The target is a bacterial DUF523 domain-containing protein.

Target sequence: MILVSSCLAGYEVRYNGSHSLNKTVKQLLDENKATAVCPELLGGFSTPRQPAEILGGNGYDVLDGNAKVIDDSGSDVTDLYIKGAYLTLEKAIEVKATMVILKEYSPSCGSSMIYNGEFKNQRIVGNGVTTALLMRNGIEVFSEENLIEGLIDSIELG

Starting minibinder sequence: QNSLSRRERRRLRREIRRILRFLQKRLSREEKEDLTQEFFEMIRRGASLRELLEWARRKKREVMQ

Predicted structure:
């Protein structure tokens, strides 16, 4: 089973109420090879919500207590992001996910790139809070930017 | 395809991955999504590793032109 972000499946669950539909993710869902999740909604956020960035590091640093997730109003939303991450891990274990496909650049979900916490559209190498937790637990995470890598891995499972 | 040794399958998969990484560094976001969709459709229809490799090599030649 593949776990996928709801926004990549076309659900309007991004912070601004939009989606990031990905045709390959949609087909995986239509074929019952994937199930959808939104880590931020699991954490207790609504749609729409204030955009957020990790300040002071990456998702590992947030999990270790060395960085925070702040929204664009300055509010500390770290605990909600951590809650969503653990609930996502629980879902991934429940469905025996062999890989997870999440939204790139997200402070929860970024697989390789995130924003730097300055709210100036500056991208850095790093991962989101949910991605970091999943990877610590041996679960591979991809994004819409690199999911083809996960598809190559899936050939051996077929 | 099932007659390939584990070593041969690993070699072909490694070569396919190398070519796809090359392509992703050079393609636009829309082109990367199209590439991914084509690859997925080939997997769905049961393309062999050799067919996937030949497809990847063709895509690489197209980008190099």
């Amino acid at each position: 089973m593949i776990l996928v972000s709801s926004c990549l499946a076309g659900y309007e669950v991004r912070y601004n109420g939009s989606h990031s539909l990905n045709k390959t993710v949609k087909q995986l869902l239509d074929e019952n090879k994937a199930t959808a999740v939104c880590p931020e909604l699991l954490g207790g956020f609504s749609t729409p919500r204030q955009p957020a960035e990790i300040l002071g590091g990456n998702g590992y640093d947030v999990l270790d207590g060395n960085a925070k997730v702040i929204d664009d109003s300055g509010s500390d939303v770290t605990d909600l992001y951590i809650k969503g991450a653990y609930l996502t891990l629980e879902k991934a274990i429940e469905v025996k996910a062999t890989m997870v496909i999440l939204k790139e650049y997200s402070p929860s979900c970024g697989s390789s790139m995130i924003y730097n916490g300055e709210f100036k559209n500056q991208r850095i190498v790093g991962n989101g809070v949910t991605t970091a937790l999943l990877m610590r637990n041996g679960i591979e995470v991809f994004s819409e930017e690199n999911l083809i890598e996960g598809l190559i891995d899936s050939i051996e499972l077929g | 395809q099932n007659s390939l040794s584990r070593r041969e399958r690993r070699r072909l998969r490694r070569e396919i991955r190398r070519i796809l990484r090359f392509l992703q560094k050079r393609l636009s976001r829309e082109e990367k999504e199209d590439l991914t969709q084509e690859f997925f459709e080939m997997i769905r229809r049961g393309a062999s590793l050799r067919e996937l490799l030949e497809w990847a090599r063709r895509k690489k030649r197209e980008v190099m032109q």

All structures and binding changes described here are computed predictions, not laboratory measurements.

The first trial is Q37N, in the binder's second helix, and the variant is predicted to associate with the target about as readily as the starting design. The shorter amide keeps hydrogen bonds to target T24 and Q27, and trades the bond to T24's backbone for packing against K23. The starting design stays in place.

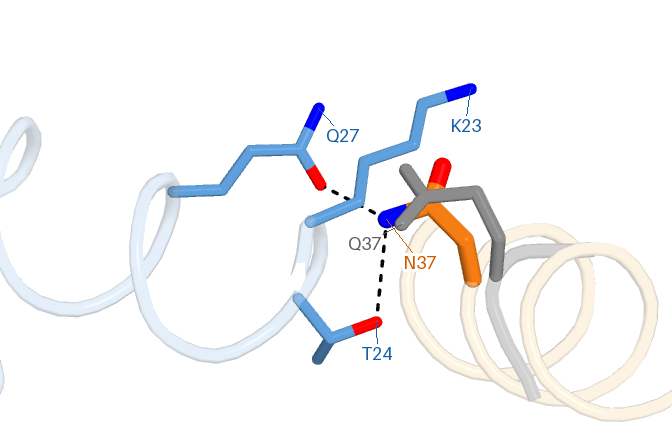
Q37N beside target K23, T24 and Q27, with the old side chain gray, the new one orange and target residues blue. Here and below, any dashes link polar atoms that lie close in one sampled model; only those that persist from model to model count as bonds in the text.

With R13K, in the first helix, predicted recognition of the target is better. Arginine forms a salt bridge with target E156, whereas lysine hydrogen-bonds to the backbone of I152, D153 and I155. Its compact charged tip probably suits the carbonyls exposed where this target helix ends. R13K is carried forward.

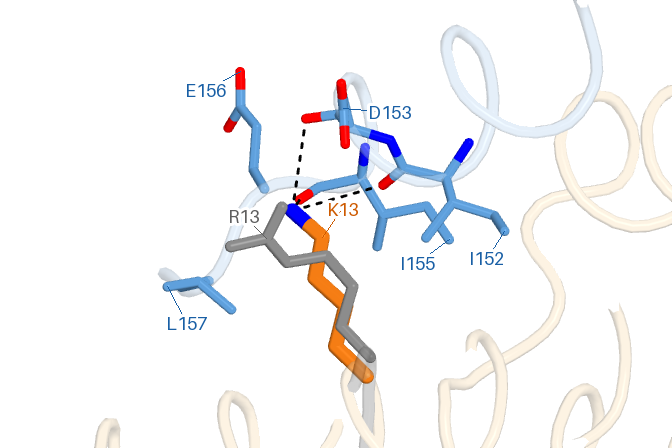
R13K with target I152, D153 and I155 to L157.

Next comes K13R+E33K+E41H, which greatly diminishes predicted binding. No reliable pose emerges. The swaps remove the new lysine and two second-helix glutamates, which bond to target K23's backbone and to Q27. Their separate effects are unknown.

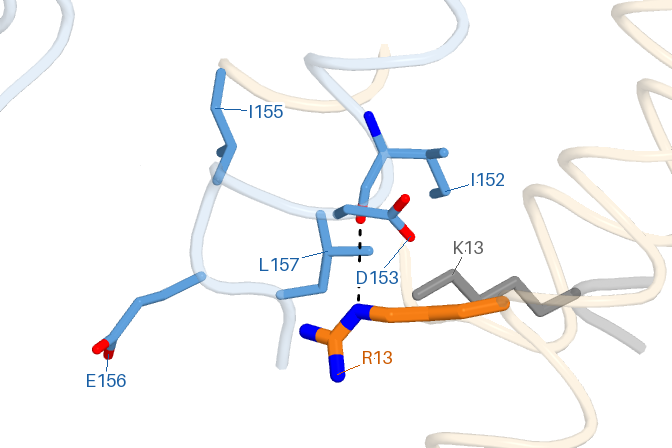
Position 13 of the binder, swapped as K13R, near target I152, D153 and I155 to L157.

The L20H+E33D variant is expected to associate far less readily than the best design so far. In the first helix, L20 rests on target I148 and I152, but histidine reaches only I148, and D33 holds no lasting contact. A polar ring plausibly suits this greasy patch poorly, though it is not tested alone.

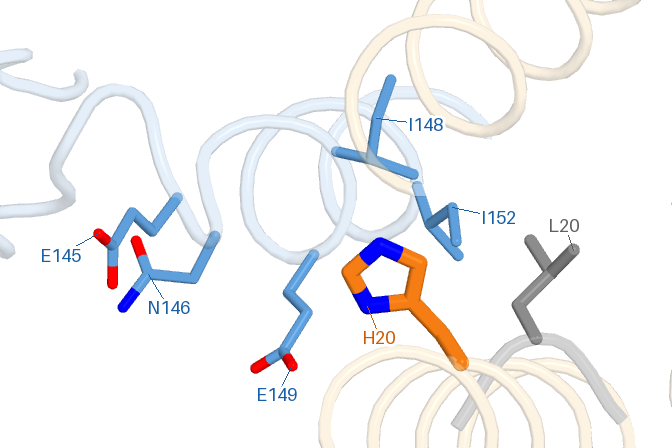
L20H among target E145, N146, I148, E149 and I152.

In the E33M+E41L variant, predicted recognition is intact. Methionine gives up the bond to target K23's backbone, and leucine only grazes Q27, so neither glutamate's hydrogen bond seems essential. With no gain, the swaps are dropped.

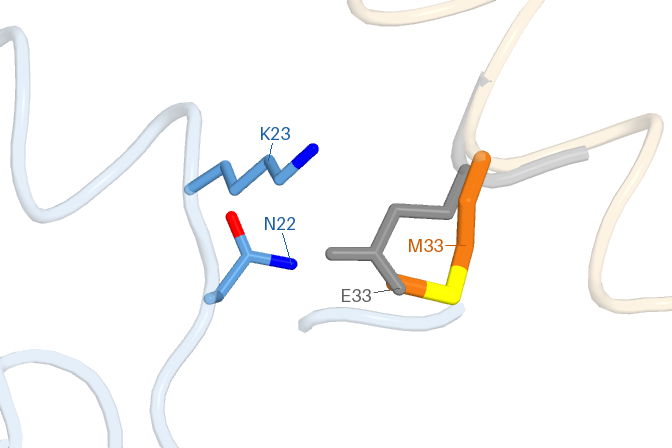
E33M next to target N22 and K23.

The following trial examines Q37A+F40I. Modelled binding falls sharply, leaving no trustworthy pose. Alanine cannot make Q37's hydrogen bonds, and isoleucine replaces a second-helix ring that spans target T24, Q27, L28 and L151. A smaller, branched side chain may underfill that site, but either swap could contribute.

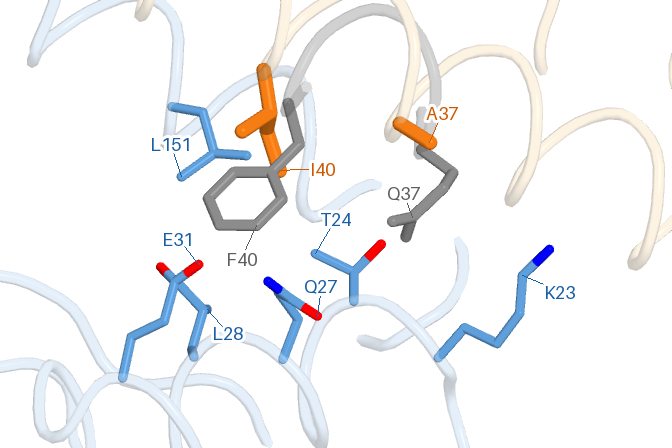
F40I and Q37A facing target K23, T24, Q27, L28, E31 and L151.

The R9A+K13W+R44K variant is predicted to associate much less readily. In the first helix, alanine loses R9's hold on target L157, while tryptophan packs against I152, I155 and E156 without lysine's backbone bonds. In the second, K44 keeps the salt bridge to target E31. Bulk apparently does not make up for the lost hydrogen bonds.

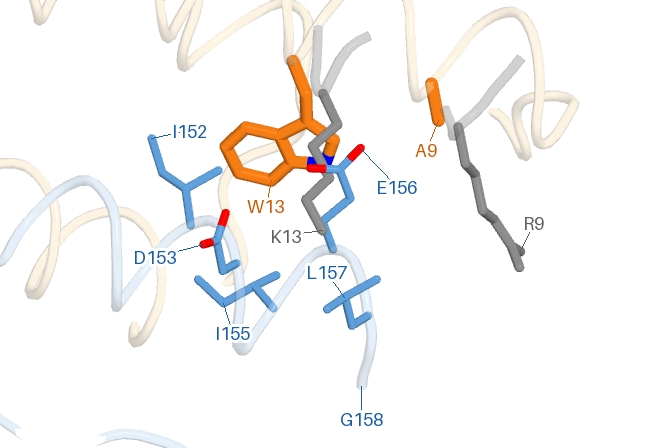
K13W and R9A alongside target I152, D153 and I155 to G158.

For R9M+E33D, computed recognition is poorer. Methionine cannot replace R9's bond to the backbone of target L157 and merely brushes E156, while D33 skims N22 and E144. The binder's K13 also loses its bonds to I152 and D153, suggesting a looser grip on the target's tail.

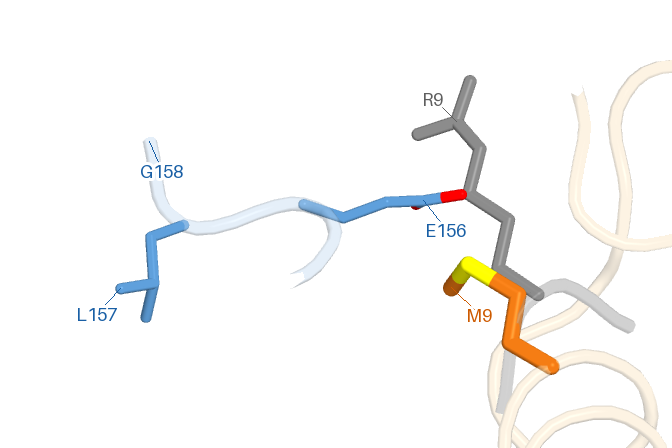
R9M close to target E156, L157 and G158.

Here R17K+I43M+R44L is examined, and predicted binding is greatly reduced. In the first helix, R17 pairs with target E149 and D153, but lysine keeps only D153. In the second, M43 adds packing on L151, while L44 forfeits the salt bridge to E31. The lost charge pairs may outweigh the extra packing.

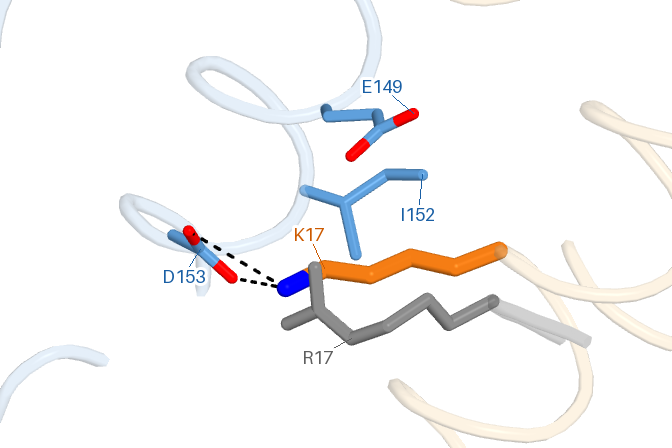
R17K opposite target E149, I152 and D153.

The L20Y+E33D+T36S variant should, by prediction, associate less readily. Tyrosine touches target I148 and E149 instead of I148 and I152, and D33 again lacks a stable partner. In the second helix, serine lacks threonine's methyl group and loses most of its packing on L147 and I148. Together these changes seem to loosen the hydrophobic center.

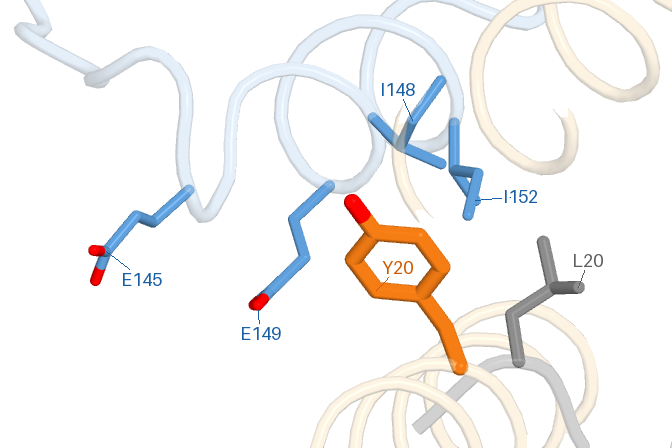
L20Y with target E145, I148, E149 and I152.

In the K13R+R29Y+E33Q variant, modelled recognition is far poorer. Of lysine's backbone bonds, arginine retains only the one to target I155. In the second helix, Y29 gains contact with E144, and Q33 exchanges the K23 bond for packing on N22. The result fits the earlier preference for K13, although that may not account for its size.

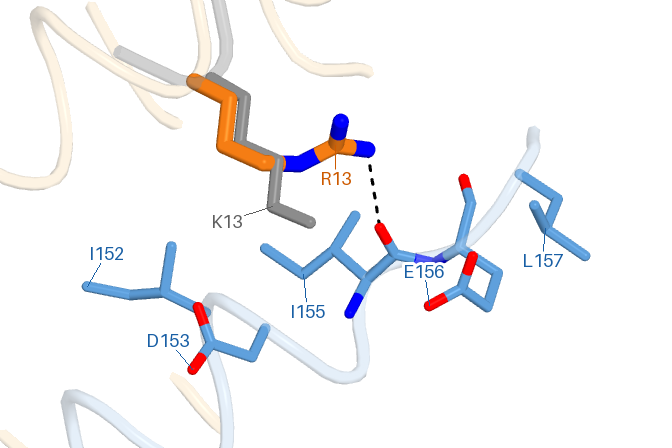
K13R set against target I152, D153 and I155 to L157.

The next trial is R17M+L20K, which cuts predicted binding severely and yields no dependable pose. Methionine cannot form R17's salt bridges, and lysine puts a charge where L20 meets target I148 and I152. Both swaps appear to mismatch the surface they face.

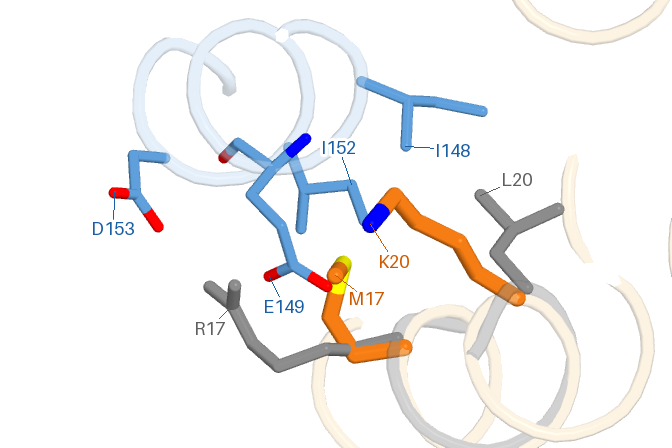
R17M and L20K, overlaid on the earlier design's pose, with target I148, E149, I152 and D153.

The R10I+Q37F variant is predicted to associate more readily than the best design so far. In the first helix, isoleucine packs on target L157, as arginine does. Phenylalanine replaces Q37's hydrogen bonds with packing on K23 and T24, and the binder's E33 now also leans on K23. Broader nonpolar contact may explain the gain, though neither swap is isolated. Both are kept.

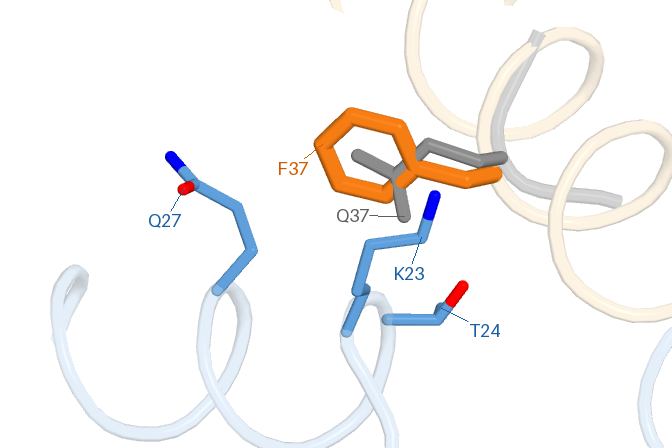
Q37F beside target K23, T24 and Q27.

With E41Q+L52K, expected recognition is much poorer. Q41 hydrogen-bonds to target Q27, which E41 by now only grazes, and third-helix position 52 hardly meets I155 before or after. The binder's R9 and I10 both lose L157. The local contacts do not explain the drop, but lysine may disturb the binder's own core.

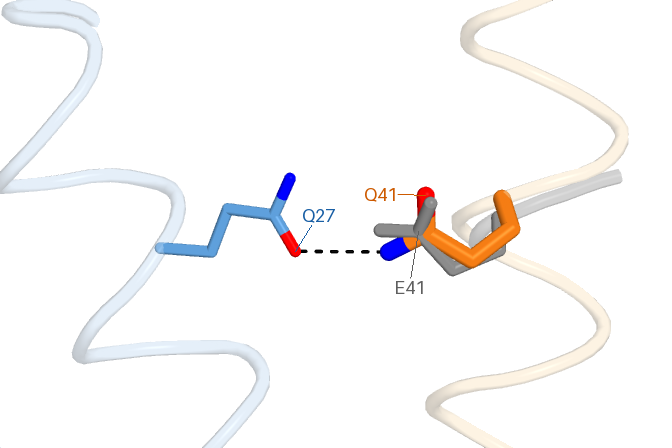
E41Q next to target Q27.

Now R9S+E33R+L35P is examined. Predicted binding is greatly diminished, with no credible pose. Serine is probably too short for R9's backbone bonds to target E156 and L157, and R33 brings positive charge near K23. Proline replaces a leucine resting on I148 and could break the second helix. Any of these might be responsible.

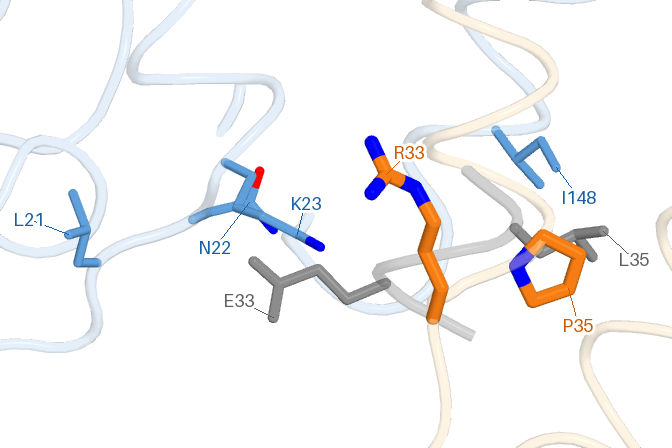
E33R and L35P, overlaid on the earlier design's pose, with target L21, N22, K23 and I148.

The R9K+Q24M+I43L variant associates more readily in the prediction. K9 still packs on target L157 but drops arginine's backbone bonds. M24, in the first helix, lies on I148 as glutamine does, and L43 keeps isoleucine's partners, L151 and I155. With no new partners, the contacts leave the gain unexplained, although a snugger nonpolar fit is possible. All three swaps are kept.

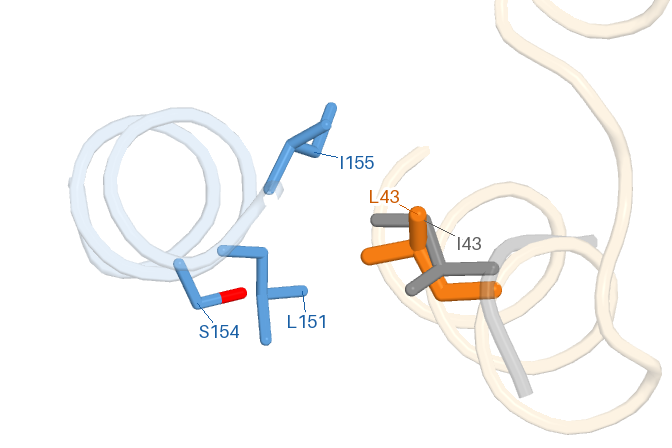
I43L with target L151, S154 and I155.

The best design overall therefore carries R9K+R10I+R13K+Q24M+Q37F+I43L. Its interface is modelled with confidence, and it is predicted to bind far better than the starting design.

Final sequence: QNSLSRREKIRLKREIRRILRFLMKRLSREEKEDLTFEFFEMLRRGASLRELLEWARRKKREVMQ

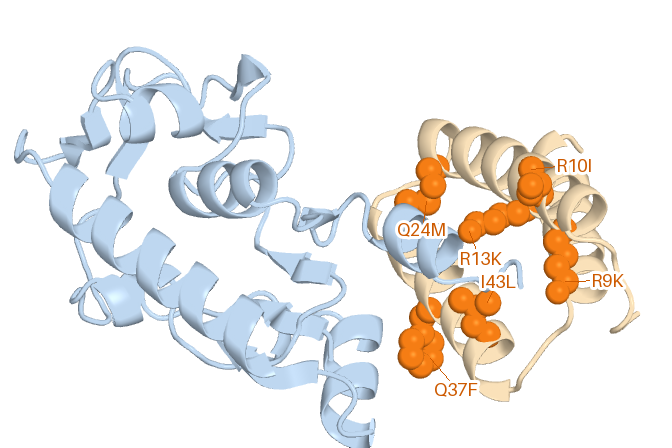
The final complex, with the target pale blue, the binder pale orange and side chains that differ from the start as orange spheres.

For this target, the predictions favor a nonpolar center. Binder L20, M24, T36, F39, L43 and L49 cover target L147, I148, L151, I152 and I155, while the rings of F37 and F40 lie against the helix running from K23 to L28. Around them, the predictions favor positive side chains, with binder R17 and R21 facing target E149 and D153, and R44 facing E31. The clearest preference, supported by a single swap, is lysine over arginine at binder position 13, where it bonds to the backbone at the end of a target helix. A long, positive side chain at position 9 also appears useful beside target L157.

The cautions all come from combined swaps and are less certain. The predictions favor avoiding polar or charged side chains at binder position 20, smaller ones at 36 and 40, and loss of charge at 17 and 44. They also argue against aspartate or positive charge at 33, proline at 35 and lysine at 52.